Researcher: The target is a bacterial DUF985 domain-containing protein: MTADEVIALLGLVPHPEGGHFRETFRDPTEVAPGRAASTAIYFLLAKGERSHWHRVDAAEVWHWHGGAPLRLSVAADRATPETVTLGQNLAAGERPQAVVPAHAWQAAESLGDWTLVGCTVAPGFSFETFELAPPDFAP

The starting nanobody is: EVQLVESGGGVVQPGGSLRLSCVASRINESNIIMAWYRQTPGNQRDWLATIYAGDYTRYADSVKGRFTVSRDNAKNTVYLQMNSLRPEDTALYYCRDEFGDYWGQGTLVTVSS

A model of the two together, with the target as the first chain:
Amino acid sequence: MTADEVIALLGLVPHPEGGHFRETFRDPTEVAPGRAASTAIYFLLAKGERSHWHRVDAAEVWHWHGGAPLRLSVAADRATPETVTLGQNLAAGERPQAVVPAHAWQAAESLGDWTLVGCTVAPGFSFETFELAPPDFAP
Amino acid sequence: EVQLVESGGGVVQPGGSLRLSCVASRINESNIIMAWYRQTPGNQRDWLATIYAGDYTRYADSVKGRFTVSRDNAKNTVYLQMNSLRPEDTALYYCRDEFGDYWGQGTLVTVSS
């Protein structure tokens, strides 16, 4: 399947960070008024797309689902970024999931034609607490 | 269920401006993602612009710098300000609730001398 076929099949839409996504779950239980206990999305990055440096006020778990491996970069406040490769080839050091701590900067790119992941956030994601870094930002 | 009603279309000369409106029947501002699309006869609908909660926006390259999406949550209304209109912008314009998969009926924009 091509990236465009996956996007159409799953009903994915553009994300402000880059790539395409769809929220698949928003917990009806709230941990605070207006704040869901958790959320989950599908997220797809195609060749040449980046998830630009961004941060959220909650821990986020990336779950590899299909396609090529994905390079996930994480930087605590002004620290040198560390990377992990998300994928299924455990012998090559790939791991199918990784945690980004709350408030840490994160960025990602597919290492092939496309990568599909799940992203879960708890407490639930809100664009109002989402911060996208300036275009020239580098940790 | 969400109902979307577009308005503001019309006939305008090249270089002109129009402001489209999309009124939504449901209020869920924290999670609603609204987009504008357009369609010419015989073609698929083309994505133009999206507005997210927190007022983030994205634009297709073909309209970036000319079109601006905005919203008024008190009126449940999303706007598309279209400037520097060209004949190739002639189309039926739709708003869409992206995650609810609801479409409006469309409003026609004609750009001609």

Where do they meet?

Modeller: On a patch of strands and loops. Numbering runs sequentially along each chain. The binder's CDR2 lies around target Pro14, His15, Pro16, Phe127, Phe130 and Leu132. CDR3 meets target Val13 and Phe21 through Glu23, while CDR1 touches target Phe21 and Arg26. All structures and binding effects here come from computation, not measurement.

Researcher: What do the binder mutations Tyr52→Phe and Tyr56→Ile do?

Modeller: The calculation strongly disfavors them. These CDR2 tyrosines flank target Pro16 and hydrogen-bond to the backbone of target Pro14 and Phe130, respectively. Neither replacement has a hydroxyl, but the candidate cannot be placed reliably, and either mutation could be responsible.

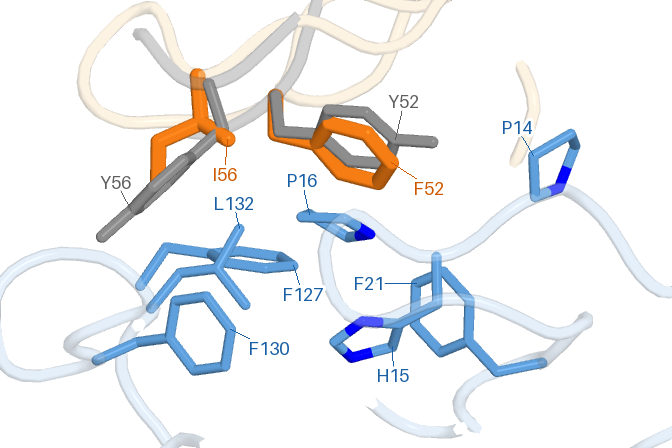
Tyr52→Phe and Tyr56→Ile near target Pro14, Pro16 and Phe130, with old side chains gray, new ones orange and target residues blue. Here and below, any dashes link polar atoms that lie close in one sampled model; some don't hold up in repeat predictions, and the text doesn't count them.

Researcher: And Ile33→Val with Asp101→Glu?

Modeller: That candidate ranks better and becomes the parent sequence. In CDR3, the longer glutamate keeps the salt bridge to target Arg22. In CDR1, valine gives up steady packing against target Phe21, and binder Arg58 loses target Pro16. These contacts don't explain the gain.

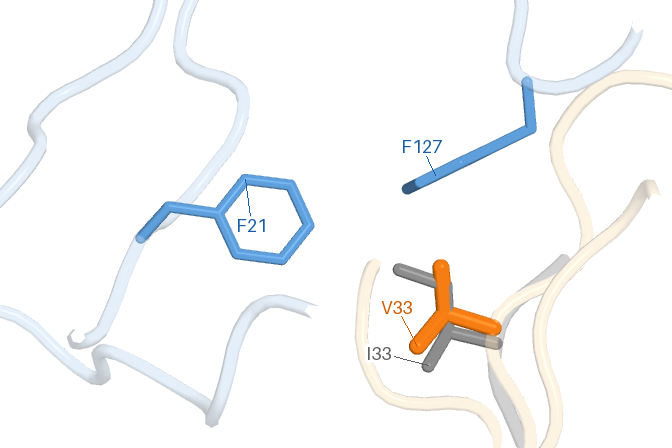
Ile33→Val beside target Phe21 and Phe127.

Researcher: What about Glu98→Asp?

Modeller: It is computed to be highly unfavorable. Binder Glu98 rests against target Val13, whereas aspartate yields no dependable binding arrangement. The charge is unchanged, so this CDR3 position may need glutamate's extra reach.

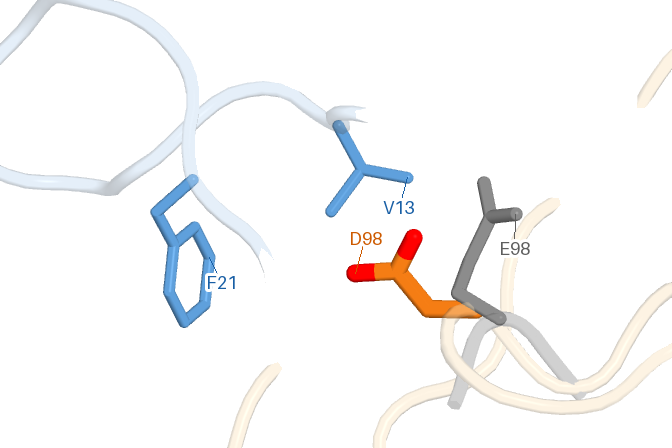
Glu98→Asp overlaid on the parent's pose, near target Val13 and Phe21.

Researcher: How do Ala53→Val and Arg58→Phe fare?

Modeller: They rank far worse. In the parent's CDR2, Ala53 touches target Phe127, while Arg58 contacts target Pro14 and hydrogen-bonds to the target's His15 backbone. Phenylalanine cannot donate that bond, a plausible cost, but the candidate's placement is uncertain and valine may contribute.

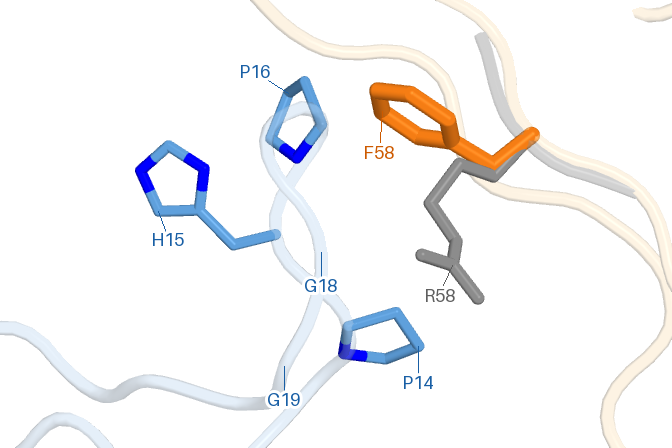
Arg58→Phe overlaid on the parent's pose, near target Pro14, His15 and Pro16.

Researcher: Suppose CDR3 takes Glu98→Tyr and Glu101→Tyr.

Modeller: The modelled interaction gets much weaker. The glutamates provide packing against target Val13 and the salt bridge to target Arg22; with tyrosines, no convincing complex emerges. Lost charge or added bulk could be the cause.

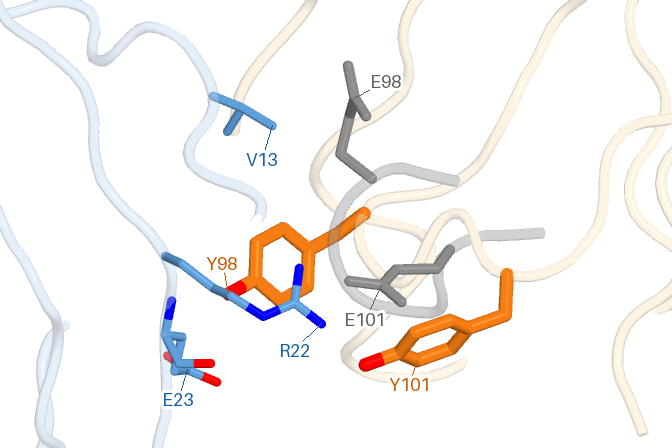
Glu98→Tyr and Glu101→Tyr overlaid on the parent's pose, near target Val13, Arg22 and Glu23.

Researcher: What happens with Asn31→Lys and Tyr56→Val?

Modeller: The pair is heavily disfavored, with no trustworthy placement. Binder Asn31 only grazes target Arg26, but Tyr56 lies against target Pro16, Phe130 and Leu132, bonding to the backbone of the latter two. Losing that large, hydrogen-bonding ring seems the likelier cost, though it isn't isolated.

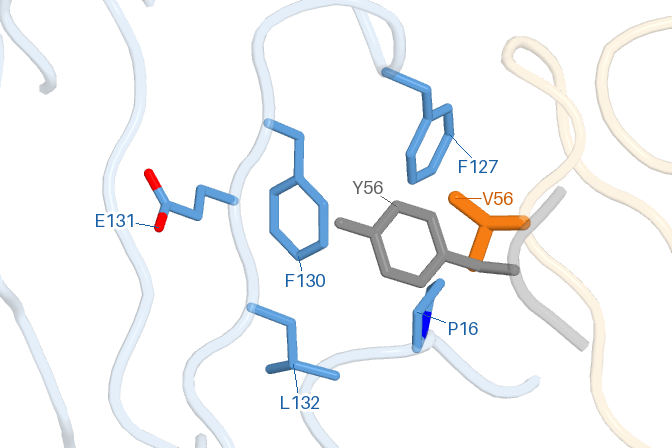
Tyr56→Val near target Pro16, Phe130 and Leu132.

Researcher: And Tyr52→Thr alone?

Modeller: The calculation favors it, so it joins the parent sequence. Threonine keeps contact with target Pro16 and Phe127, giving up target Phe21 and the Pro14 backbone bond. Binder Tyr56 loses its bond to target Leu132, but binder Arg58 gains packing against target Pro16 and Gly18 and a bond to the Gly19 backbone. The smaller residue may let CDR2 settle closer there.

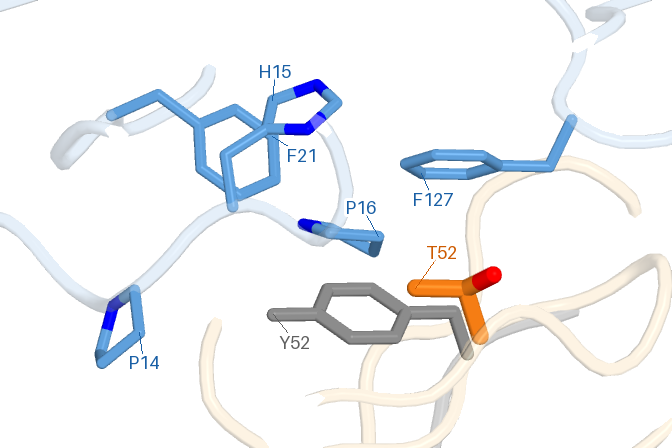
Tyr52→Thr among target Pro14, Pro16, Phe21 and Phe127.

Researcher: What of Val33→Leu with Gly54→Lys?

Modeller: The modelled interaction gets stronger, and both carry forward. Where valine only brushes target Phe21 and Phe127, leucine packs against both and Pro16, apparently filling a hydrophobic gap. In CDR2, Lys54 makes fuller contact than glycine with target Glu128. Either mutation could help. Binder Asn31 also gains a bond to the target's Phe127 backbone. Binder Tyr56 trades target Pro16 for Glu131 and moves its backbone bond from Phe130 to Leu132, while binder Arg58 leaves target Pro14.

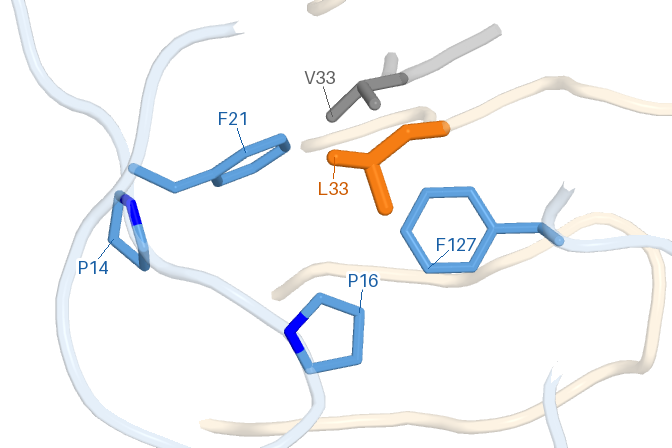
Val33→Leu near target Pro16, Phe21 and Phe127.

Researcher: How about Ala53→Pro and Phe99→Ile?

Modeller: This candidate is computed to be favorable and becomes the parent sequence. Binder Ala53 has no stable contact by now, whereas proline meets target Phe127 and Glu128 and may stiffen CDR2. In CDR3, isoleucine retains phenylalanine's contacts with target Phe21, Glu23 and Phe127. The new packing suggests a role for proline, but the effects aren't separated.

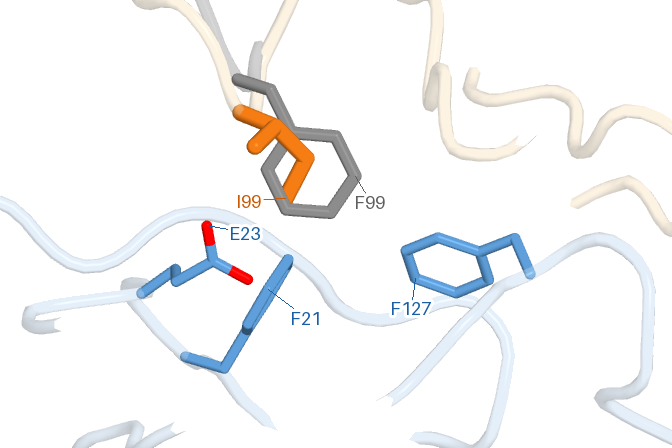
Phe99→Ile beside target Phe21, Glu23 and Phe127.

Researcher: What do Pro53→Gly and Glu98→Asp give?

Modeller: A far worse ranking, without a reliable binding geometry. Glycine removes the ring that meets target Phe127 and Glu128, and aspartate shortens the side chain touching target Val13. Since Glu98→Asp is unfavorable alone in an earlier parent, it may be enough to explain this.

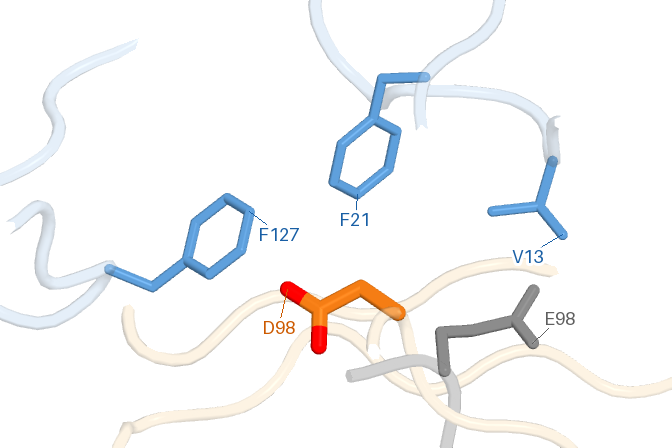
Glu98→Asp near target Val13, Phe21 and Phe127.

Researcher: And Ser30→Asn in CDR1?

Modeller: The ranking is essentially unchanged, so the parent sequence stays. Serine has no lasting contact, and asparagine merely skims target Gly34 and Glu128, suggesting a peripheral position.

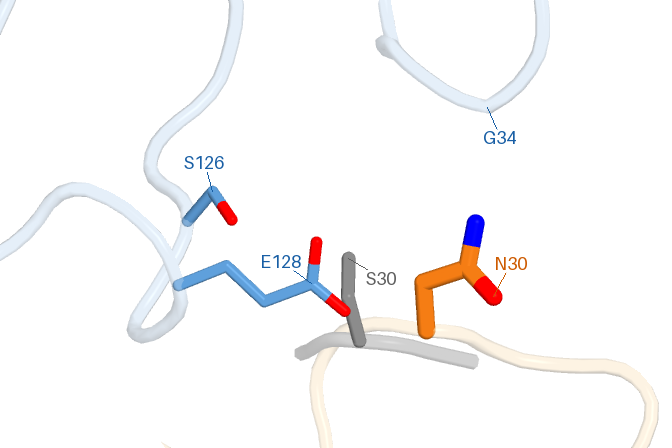
Ser30→Asn near target Gly34, Ser126 and Glu128.

Researcher: What about Ser30→Tyr with Thr50→Val?

Modeller: They are computed to be about neutral and aren't kept. Tyrosine adds packing against target Gly34 and Glu128 and a bond to the Gly34 backbone. In CDR2, valine touches target Pro16 just as the similarly shaped threonine does. Binder Tyr56 loses its bond to target Leu132, which might offset the additions.

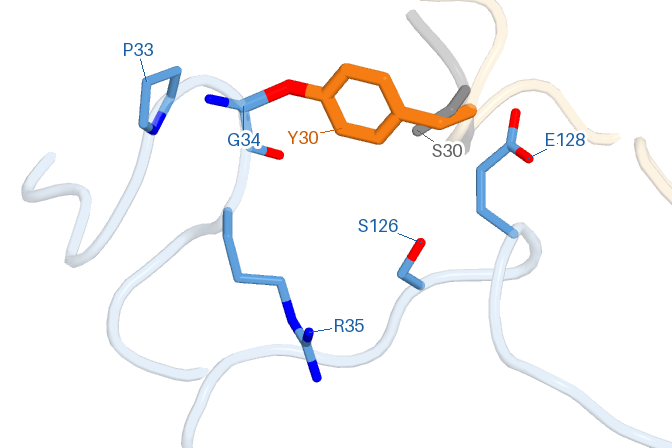
Ser30→Tyr near target Gly34 and Glu128.

Researcher: How do Asn31→Thr and Ile99→Val compare?

Modeller: They rank about level with the parent sequence, which remains. Threonine loses asparagine's contact with target Ser126 and its bond to the Phe127 backbone, while valine still reaches target Phe21, Glu23 and Phe127. Those CDR1 contacts appear dispensable here.

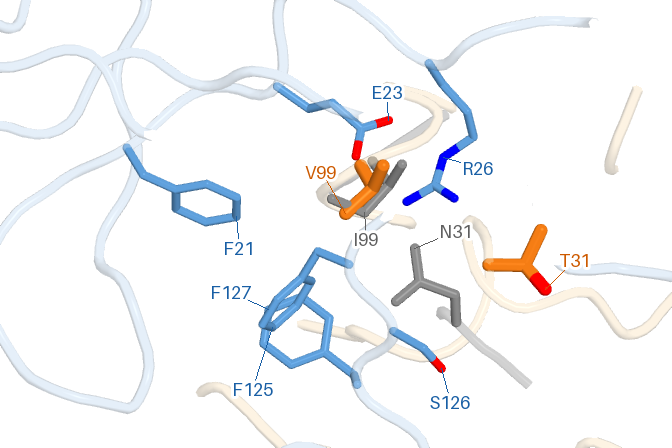
Ile99→Val and Asn31→Thr near target Phe21, Glu23, Ser126 and Phe127.

Researcher: Suppose CDR2 takes Thr52→Tyr and Arg58→His.

Modeller: The modelled interaction becomes far weaker, and the binder shifts. Arg58 bonds to the backbone of target His15 and Gly19 and forms a salt bridge with target Glu49; the shorter, mostly neutral histidine only grazes target Pro14 and His15. Tyrosine regains its bond to target Pro14 but lacks threonine's contact with target Phe127. It also reverses a favored mutation, so both changes may hurt.

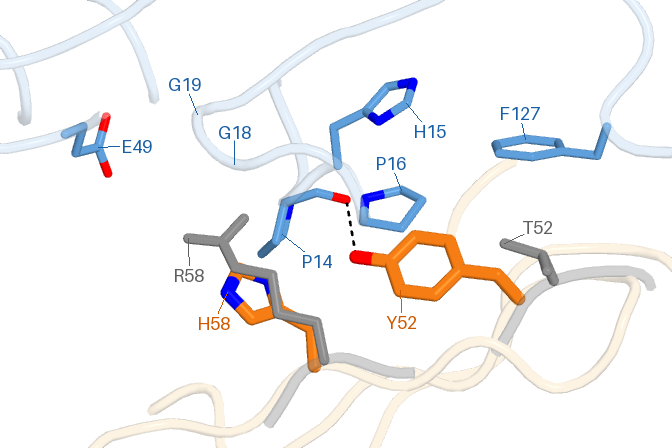
Arg58→His and Thr52→Tyr near target Pro14, His15, Gly19 and Glu49.

Researcher: And Asn31→Trp with Ile99→Ser?

Modeller: The calculation disfavors that candidate. Neither replacement holds a contact, so binder position 31 loses target Ser126 and Phe127, and position 99 loses target Phe21, Glu23 and Phe127. Binder Tyr56's bond to target Leu132 also goes. Since Thr31 seems tolerated without contacts, the small, polar serine is the likelier problem, although tryptophan's bulk could matter.

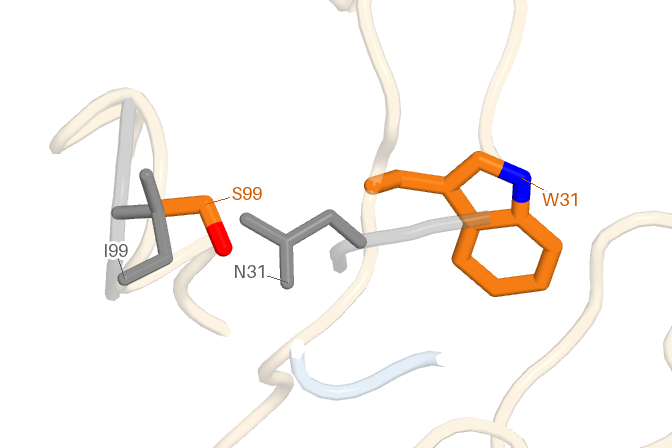
Asn31→Trp and Ile99→Ser, with the parent overlaid on the new pose and no target residue near enough to draw.

Researcher: What about Ser30→Tyr with Pro53→Val?

Modeller: The modelled interaction stays much the same, and neither is adopted. Tyrosine reaches target Gly34, and valine preserves proline's packing against target Phe127 and Glu128. Binder Lys54 gains a bond to the target's Phe130 backbone while binder Ile99 loses target Glu23 and Phe127, perhaps an even trade.

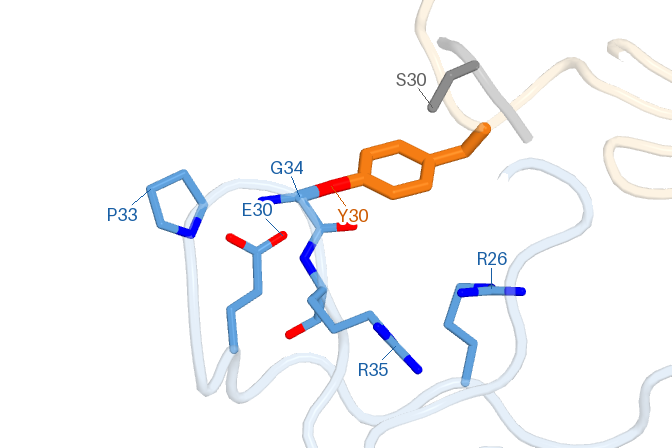
Ser30→Tyr near target Pro33, Gly34 and Arg35, with the parent overlaid on the new pose.

Researcher: Which design ranks best overall?

Modeller: The one carrying Ile33→Leu, Tyr52→Thr, Ala53→Pro, Gly54→Lys, Phe99→Ile and Asp101→Glu. It ranks far better than the start, with a confidently predicted interface: EVQLVESGGGVVQPGGSLRLSCVASRINESNILMAWYRQTPGNQRDWLATITPKDYTRYADSVKGRFTVSRDNAKNTVYLQMNSLRPEDTALYYCRDEIGEYWGQGTLVTVSS

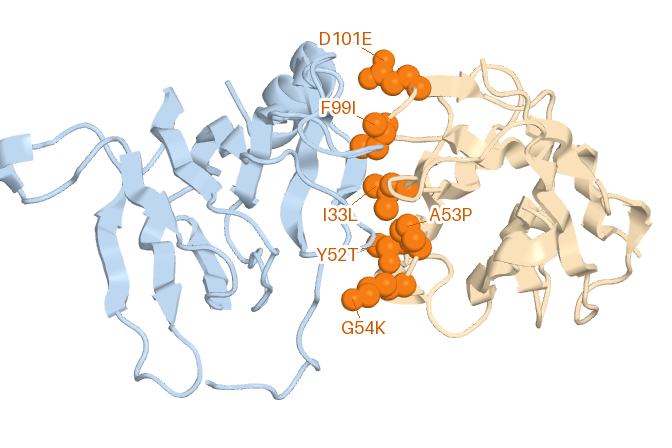
The final complex, with the target pale blue, the binder pale orange and side chains that differ from the start as orange spheres.

Researcher: What does this target want from a binder?

Modeller: The predictions favor compact, largely hydrophobic side chains over target Pro16, Phe21 and Phe127: binder Leu33, Thr52, proline or valine at 53, and isoleucine or valine at 99. Framework Trp47 covers target Pro14, though it is never varied. Around that core, they favor binder Tyr56 against target Phe130 through Leu132, Arg58 reaching the target's backbone and Glu49, Glu98 against target Val13, and an acid at 101 facing target Arg22.

They argue against shortening Glu98 or restoring tyrosine at 52. Paired mutations also caution against replacing Tyr56 or Arg58, exchanging the CDR3 glutamates for tyrosines, or putting serine at 99. Extra contacts from binder position 30 bring no predicted benefit.